# Nanobody mutations against a bacterial DUF4143 domain-containing protein

A tryptophan on a β-strand marks this site on the target, a bacterial DUF4143 domain-containing protein. Two tyrosines precede it, a histidine follows in a loop, and a helix contributes nonpolar side chains nearby.

Target sequence, possibly a single domain of the protein: MGGAFFEGWVVGETVKAFASLGRKADIYYWRSHDGLEVDLLIQIGTKIHPVEIKLTATPTPHHLKPLNSFRKLAGKDAAEKGLLVCRVKEMKPLPENNLALPWHEFPKWLRGELEKA

Starting nanobody: EVQLLESGGGLVQAGDSLRLSCAASGRTSSIEIVGWFRQAPGKEREFVAAIYWRDGSTYYADSVKGRFTISRDNAKNTVYLQMNSLKPEDTAIYYCAATRDYFKDLVELPSLYQYWGQGTQVTVSS

Structure prediction before any mutation:
């Protein structure tokens, strides 16, 4: 309960942000052959931003593994930071160039990234 | 563990057709997506077409839509690129590529493909 609904909300906010710019959302999905999965990839400019979505206030290394694996695969096509949208109280850096983002800050973060591109 | 071999390239006139083949060998059961890419002299490698191995869904670059058709023959582990109405701008080395990873709707980036063929030259004269 909650997890799929939470992911749906993040995806919905992504679609709305692109639509407000008159654009179709550049969102994608990746599953590695050995079972790692990133449910939301967002293309902003020339970079693909991997986004993990978790109902946790306490990020762990397991939450970051799909982000790290995708960025290693995609190399220069990947954004420099993986994004974990979760229940932390404020934005904070995580190991290996990942970023924890409070879920209610996600639309502002996305709009900011879209404006820079 | 997967090898890809392109064939069927050559020199043709503008307006002609040509069919490329990509034969896959090795551990082919793990393939999820096969794509065709091309590289003209002095340019970066660009996406042409892709096919999903399991359901046969296809994707095309805008520059080739309506002229090129990607297809597969699973019994032969072979993917084809039928190229009709060829233009001088289609001149390039054509590469077959494959990945074991699944990407929904994100098939156009070369970095996402794990296995590559050696390429076959297609030259279209005016």
């Amino acid at each position: 309960m909650g997890g799929a609904f939470f992911e749906g909300w993040v995806v919905g906010e992504t679609v709305k942000a692109f639509a407000s710019l008159g654009r179709k959302a550049d969102i994608y999905y990746w599953r590695s052959h050995d079972g790692l999965e990133v449910d939301l990839l967002i293309q902003i400019g020339t970079k693909i931003h991997p986004v993990e979505i978790k109902l946790t206030a306490t990020p762990t290394p397991h939450h970051l593994k799909p982000l790290n694996s995708f960025r290693k695969l995609a190399g220069k096509d990947a954004a420099e930071k993986g994004l974990l949208v979760c229940r932390v109280k404020e934005m904070k850096p995580l190991p290996e160039n990942n970023l924890a983002l409070p879920w209610h800050e996600f639309p502002k973060w996305l709009r900011g990234e879209l404006e820079k591109a | 563990e997967v090898q890809l071999l392109e064939s069927g390239g050559g020199l043709v006139q503008a307006g002609d057709s040509l069919r490329l083949s990509c034969a896959a060998s090795g551990r082919t059961s793990s393939i999820e997506i096969v794509g065709w890419f091309r590289q003209a002299p002095g340019k970066e490698r660009e996406f042409v077409a892709a096919i999903y191995w399991r359901d046969g869904s296809t994707y095309y670059a805008d520059s080739v839509k309506g002229r090129f058709t990607i297809s597969r023959d699973n019994a032969k582990n072979t993917v084809y690129l039928q190229m009709n109405s060829l233009k001088p701008e289609d001149t390039a080395i054509y590469y077959c590529a494959a990945t074991r990873d699944y990407f929904k709707d994100l098939v156009e980036l070369p970095s996402l493909y794990q296995y590559w063929g050696q390429g076959t030259q297609v030259t279209v004269s005016s």

All structures and outcomes here are computed predictions, not laboratory measurements. Residues are numbered sequentially along each chain, without an antibody scheme.

The nanobody meets the target through its CDR3 loop. Each mutant is made from, and compared with, the best design so far, called the parent. Mutations carry forward only when a mutant becomes the parent.

## 1. K104N/Q114H

Binder Lys104 lies against target Tyr29, their backbones hydrogen bonded, while binder Gln114 grazes target His33. The modelled interaction gets stronger, and this mutant becomes the parent.

Asn104 keeps those contacts, adds a side-chain hydrogen bond to the Tyr29 backbone and reaches target Tyr28. His114 makes only marginal contact, so the short amide at 104 is the likelier contributor, though neither mutation is tested alone.

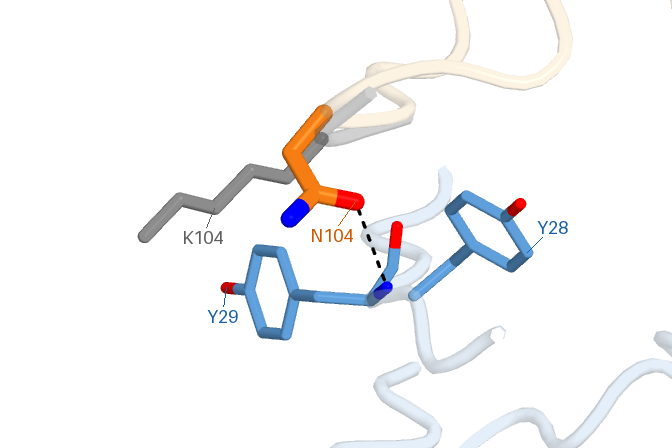
K104N beside target Tyr28 and Tyr29, with the old side chain gray, the new one orange and target residues blue. Here and below, any dashes link polar atoms that lie close in one sampled model; the discussion ignores those that don't recur across predictions.

## 2. L106F/L109F/S111R

Binder Leu106 rests on target Tyr28 and Ile48, and Leu109 shares Ile48. Binder Ser111 hydrogen bonds to target Asp77 and the Ala74 backbone. These mutations make the modelled interaction much weaker.

Phe106 adds target Leu41, but Phe109 loses Ile48, and Arg111 sits against target Lys76. Charge repulsion and poorly fitting rings could both contribute.

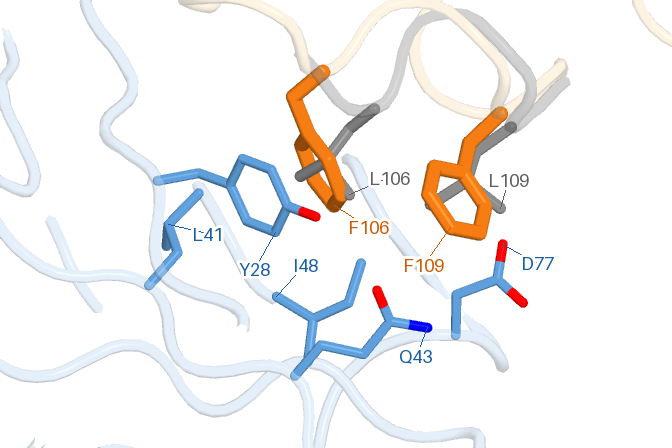
L106F/L109F with target Tyr28, Leu41, Gln43, Ile48 and Asp77.

## 3. R54P/L109I/L112R

Arg54, in the binder's CDR2, lies near the like-charged target Arg31. Binder Leu109 touches target Ile48, and Leu112 covers Leu73 and Ala74 on the target helix. The modelled interaction weakens sharply.

No reliable pose emerges. Arginine seems ill suited to the nonpolar helix patch, although proline could also distort CDR2.

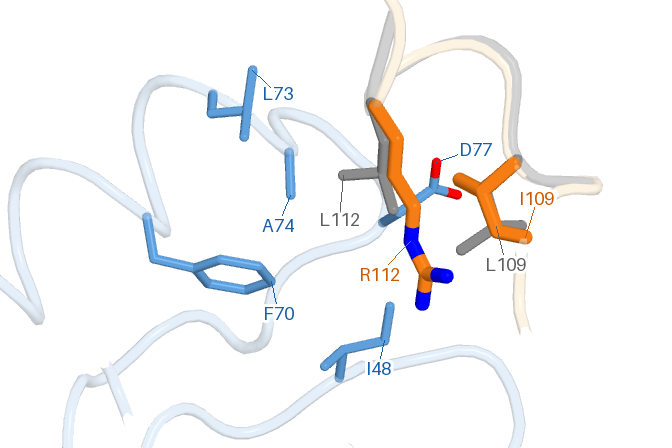
L112R/L109I laid onto the parent's pose, with target Ile48, Leu73 and Ala74.

## 4. Y102F/F103R/L109Y

Binder Tyr102 lies against target Tyr29 and Arg31, Phe103 sits in a pocket of target Trp30, Leu41, Phe70 and Leu73, and Leu109 meets target Ile48. The result is a far weaker modelled interaction.

Phe102 preserves its contacts and Tyr109 gains hydrogen bonds, but Arg103 retains only Trp30. Placing a charge at this hydrophobic pocket probably outweighs the gains.

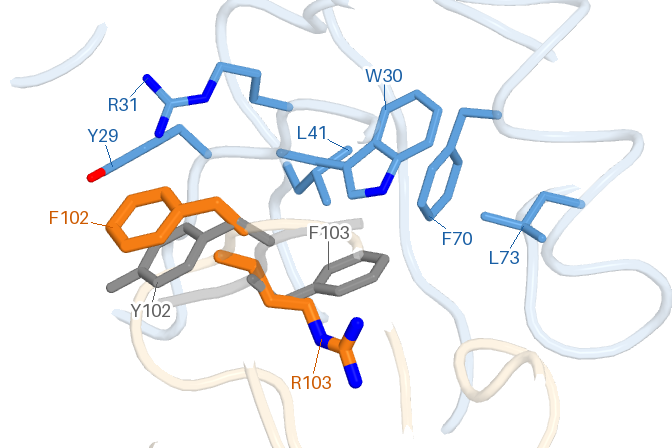
Y102F/F103R with target Tyr29, Trp30, Arg31, Leu41, Phe70 and Leu73.

## 5. N104L/L106I

The binder's Asn104 side chain bonds to the target Tyr29 backbone, and Leu106 spans target Tyr28 and Ile48. Here the modelled interaction gets much weaker.

Ile106 keeps both partners, whereas Leu104 loses Tyr28 and the side-chain hydrogen bond. The missing amide is a plausible cause, since leucine has no polar group to replace it.

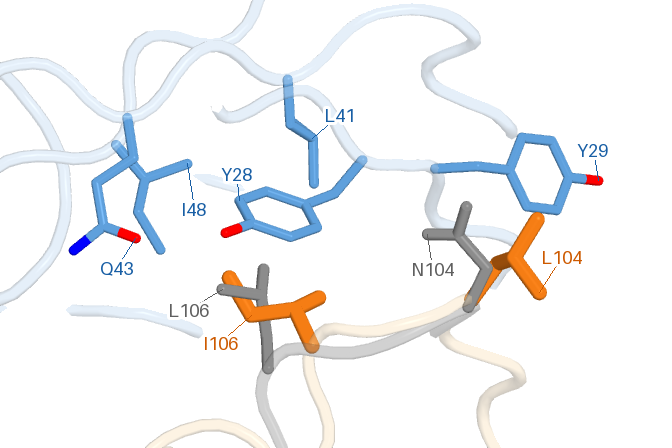
L106I/N104L with target Tyr28, Tyr29 and Ile48.

## 6. Y102F/S111V

Binder Tyr102 contacts target Tyr29 and Arg31, while Ser111 bonds to target Ala74 and Asp77. Replacing both greatly weakens the modelled interaction.

Phe102 makes the same contacts as tyrosine, and Val111 touches Ala74 without hydrogen bonding. Valine's branching or the lost tyrosine hydroxyl may matter, but the contacts do not explain so large an effect.

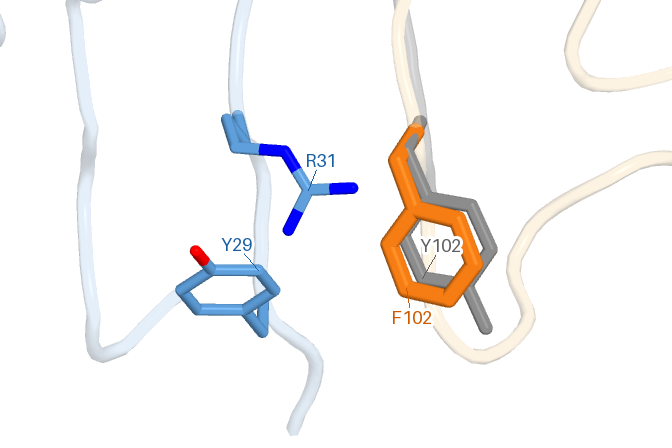
Y102F with target Tyr29 and Arg31.

## 7. F103W/D105N/L112F

In the parent, Phe103 occupies the pocket by target Trp30, Asp105 leans on target Tyr28, and Leu112 covers target Leu73 and Ala74. The modelled interaction gets weaker.

Trp103 and Asn105 keep their predecessors' partners. Phe112 trades Leu73 for target Ile48, which binder Leu106 no longer touches. The larger rings may crowd the neighbouring packing.

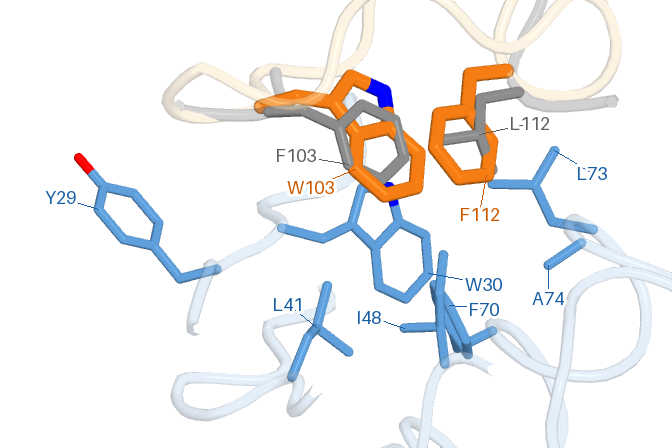
F103W/L112F with target Trp30, Leu41, Ile48, Phe70, Leu73 and Ala74.

## 8. R100T/F103V/L106I

Binder Arg100 hydrogen bonds to target His33, Phe103 fills the pocket, and Leu106 contacts target Tyr28 and Ile48. A much weaker modelled interaction follows.

Thr100 touches His33 without the bond, Ile106 keeps its partners, and Val103 reaches only target Trp30. Valine is probably too short for the pocket.

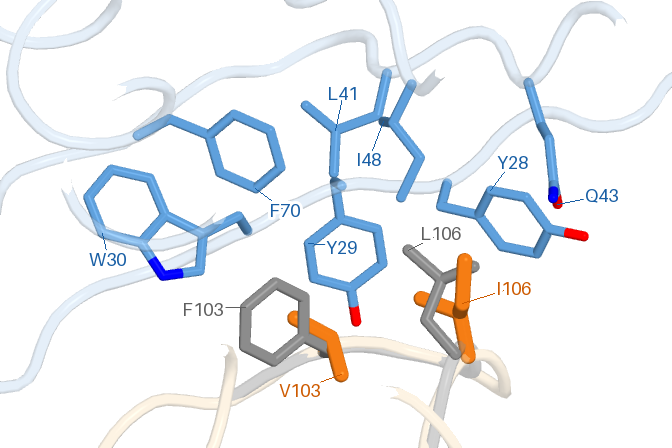
L106I/F103V with target Tyr28, Trp30, Leu41, Ile48 and Phe70.

## 9. R54W/N104L

Binder Arg54 is close to target Arg31, and Asn104 engages target Tyr28 and Tyr29. The modelled interaction comes out far weaker.

Trp54 removes the like-charge pairing but finds no lasting contact. Leu104 again gives up Tyr28 and the side-chain hydrogen bond. Two mutants now pair that loss with a large setback, suggesting that the amide matters.

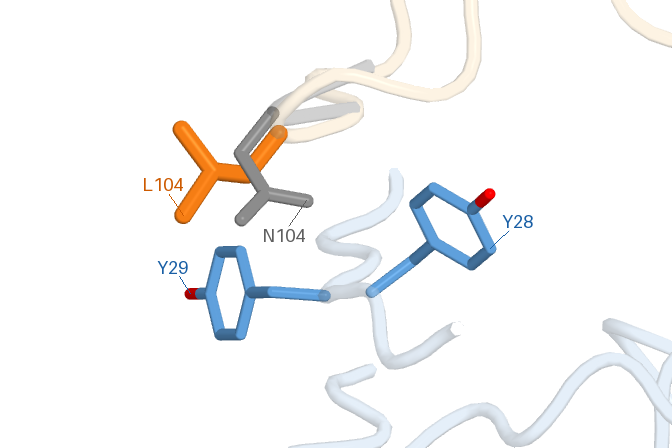
N104L with target Tyr28 and Tyr29.

## 10. D101L/Y102D

Binder Asp101 hydrogen bonds to target Trp30 and to both the side chain and backbone of target His33. Next to it, Tyr102 pairs its backbone with that of target Arg31. With both mutated, the modelled interaction gets much weaker.

The nanobody cannot be placed with confidence. Leucine cannot reproduce aspartate's hydrogen bonds, and Asp102 lacks a ring to set against target Tyr29, so either could be responsible.

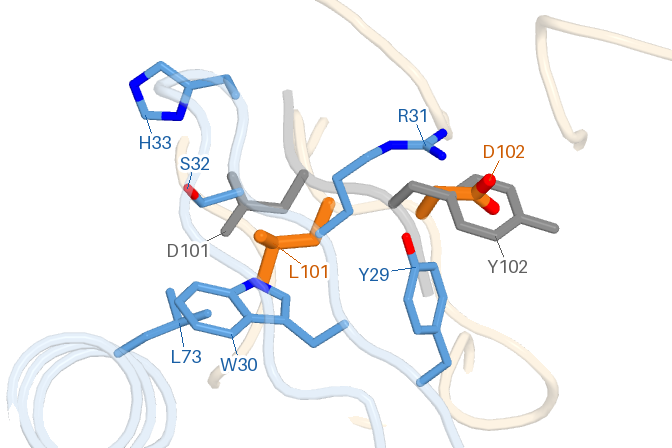
D101L/Y102D laid onto the parent's pose, with target Tyr29 through His33.

## 11. D105G/S111G

Binder Asp105 touches target Tyr28, and Ser111 bonds to target Ala74 and Asp77. The modelled interaction is essentially unchanged, and the parent stays.

Both glycines make only glancing contact. Elsewhere, binder Leu109 gains target Asp77, while binder Arg54 and the Tyr102 side chain disengage from target Arg31. Serine's hydrogen bonds appear dispensable, so any harm from arginine or valine at 111 more likely comes from charge or bulk.

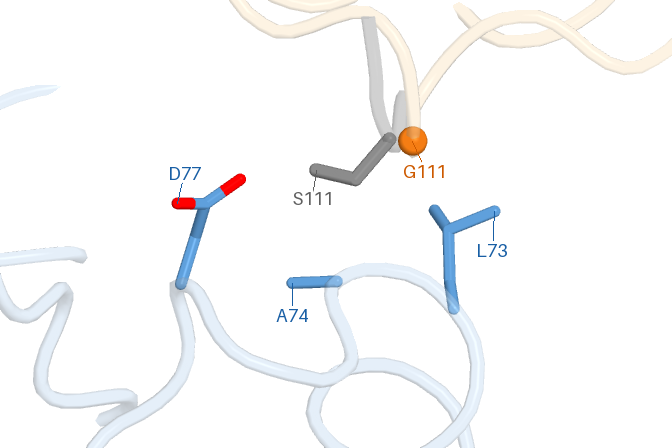
S111G with target Leu73, Ala74 and Asp77.

## 12. R100T/L112K

Binder Arg100 bonds to target His33, and Leu112 sits on target Leu73 and Ala74. This pair leaves the modelled interaction far weaker.

There is no dependable pose to inspect. As in mutant 3, a positive charge replaces leucine at the nonpolar helix patch, a likely liability, although R100T may contribute.

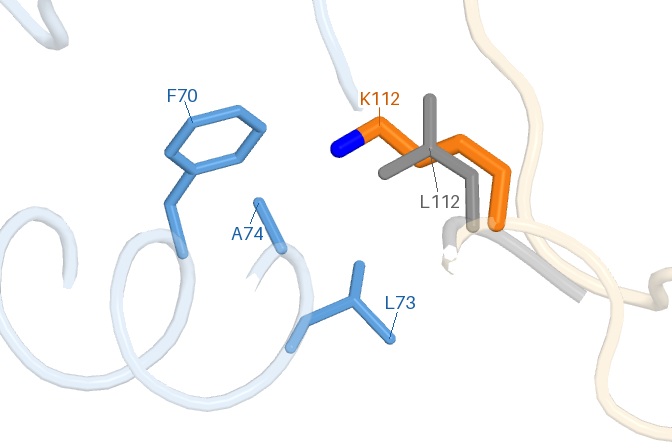
L112K with target Phe70, Leu73 and Ala74.

## 13. E32P/N104G/L109E

Glu32, in the binder's CDR1, brushes target Arg31. Binder Asn104 bonds to target Tyr29, and Leu109 rests on target Ile48. The modelled interaction weakens greatly.

The pose is uncertain. Glycine removes the amide, glutamate would put a charge beside Ile48, and proline may reshape CDR1, but these effects cannot be separated.

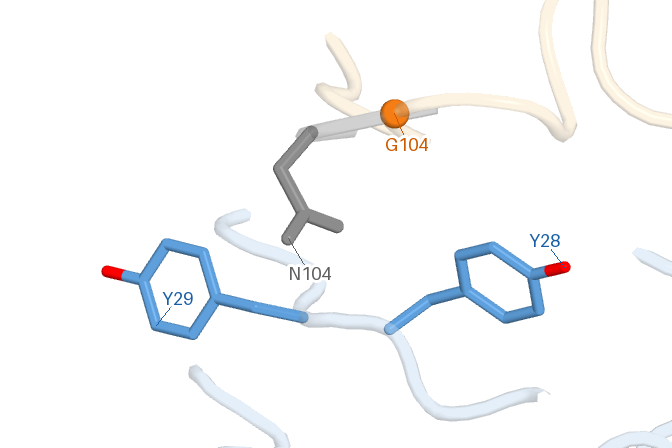
N104G laid onto the parent's pose, with target Tyr28 and Tyr29.

## 14. R100E/F103M/S111G

Binder Arg100 bonds to target His33, Phe103 occupies the pocket, and Ser111 bonds to target Ala74 and Asp77. The modelled interaction gets stronger, making this the new parent.

Glu100 lies against His33, Met103 contacts target Trp30 and Phe70, and Gly111 skims target Leu73. Binder His114 settles onto His33 and Leu109 gains Asp77, while Leu112 loses Ala74. Flexible, nonpolar methionine may let the loop seat better, and glutamate may suit the region near target Arg31, but the contacts give no clear explanation.

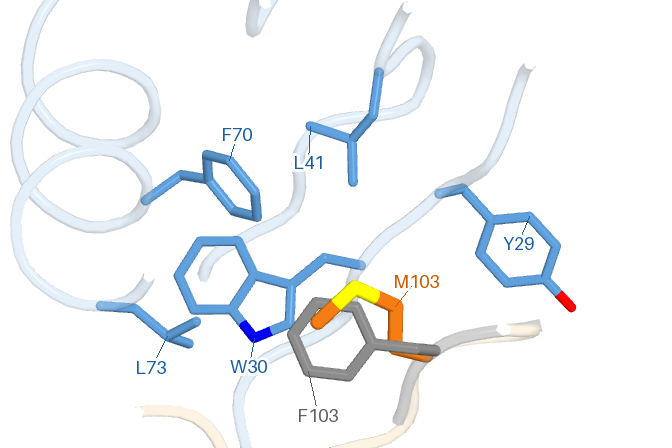
F103M with target Trp30, Leu41, Phe70 and Leu73.

## 15. Y102K/L109D

Binder Tyr102 rests on target Tyr29 and pairs with the Arg31 backbone, while binder Leu109 now touches target Ile48, Leu73 and Asp77. The modelled interaction becomes much weaker.

No convincing pose is found. Asp109 would bring negative charge to nonpolar residues and to Asp77, and Lys102 gives up the aromatic ring, both plausible penalties.

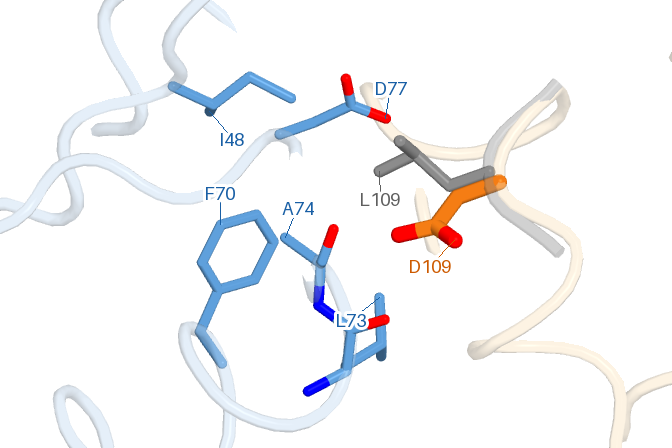
L109D laid onto the parent's pose, with target Ile48, Leu73 and Asp77.

## 16. S29F/D105G/E108Y

Binder Ser29, in CDR1, and Glu108 have no consistent target contact, and Asp105 leans on target Tyr28. Together the mutations yield a stronger modelled interaction, and all carry forward.

Tyr108 hydrogen bonds to target Gln43, and binder Met103 now reaches target Leu41. Gly105 only grazes Tyr28, and Phe29 finds no steady partner. The new bond and fuller pocket are plausible reasons, though no mutation is isolated.

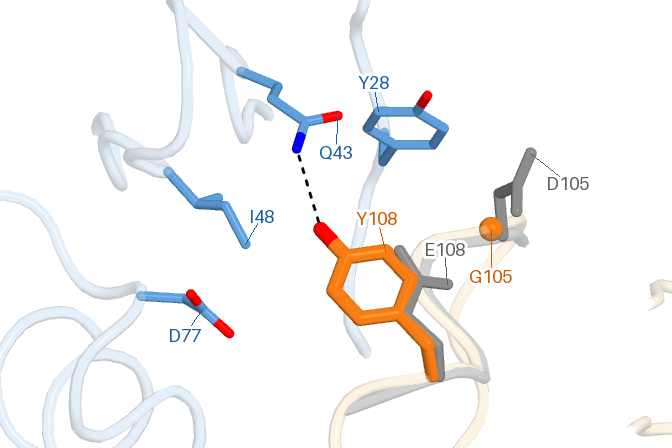
E108Y/D105G with target Tyr28, Gln43, Ile48 and Asp77.

## 17. D101W/Y102V/G111I

Binder Asp101 bonds to target Trp30 and His33, Tyr102 lies on target Tyr29, and Gly111 just reaches target Leu73. The modelled interaction gets far weaker.

The pose is unresolved. As in mutant 10, losing both aspartate's hydrogen bonds and the adjacent ring is a likely cause, and isoleucine may crowd the target helix.

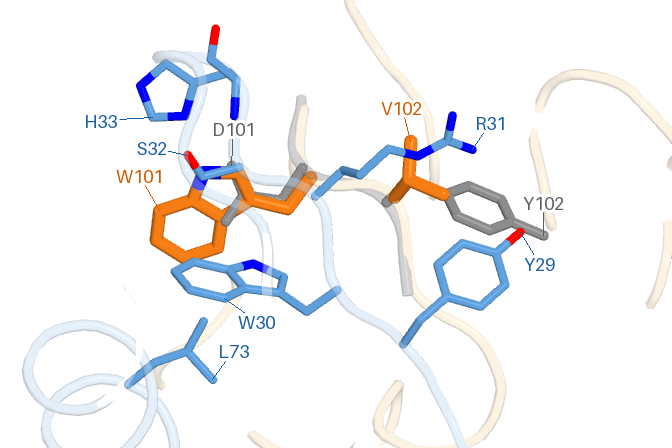
D101W/Y102V laid onto the parent's pose, with target Tyr29 through His33.

## What this target wants from a binder

The best design is mutant 16, which carries S29F/R100E/F103M/K104N/D105G/E108Y/S111G/Q114H. Its modelled interaction is far stronger than the starting nanobody's, and its interface is predicted with confidence.

Final sequence: EVQLLESGGGLVQAGDSLRLSCAASGRTFSIEIVGWFRQAPGKEREFVAAIYWRDGSTYYADSVKGRFTISRDNAKNTVYLQMNSLKPEDTAIYYCAATEDYMNGLVYLPGLYHYWGQGTQVTVSS

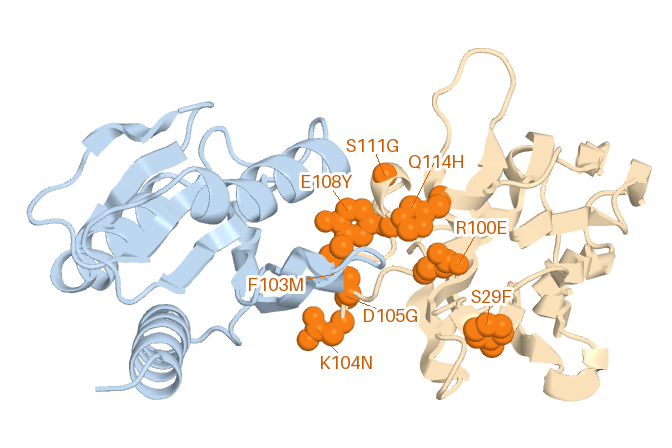
The whole final complex, with the target pale blue, the binder pale orange and side chains that differ from the start as orange spheres.

Along target Tyr28 to His33, the predictions favor short polar side chains that make specific hydrogen bonds: binder Asp101 to Trp30 and His33, and Asn104 to the Tyr29 backbone. Binder Tyr102 adds ring packing and backbone pairing. Position 103 appears to need a nonpolar side chain long enough to reach target Phe70, such as methionine or phenylalanine.

Leucines at binder 106, 109 and 112 are favored over the surface formed by target Tyr28, Ile48, Leu73 and Ala74. At the edges, binder Tyr108 reaches target Gln43, Glu100 and His114 contact target His33, and binder positions 105 and 111 tolerate glycine.

The predictions disfavor charge at 103, 109 or 112, valine at 103, larger side chains at 111, and replacement of Asp101, Tyr102 or Asn104. Because every mutant combines mutations, each of these preferences remains an inference.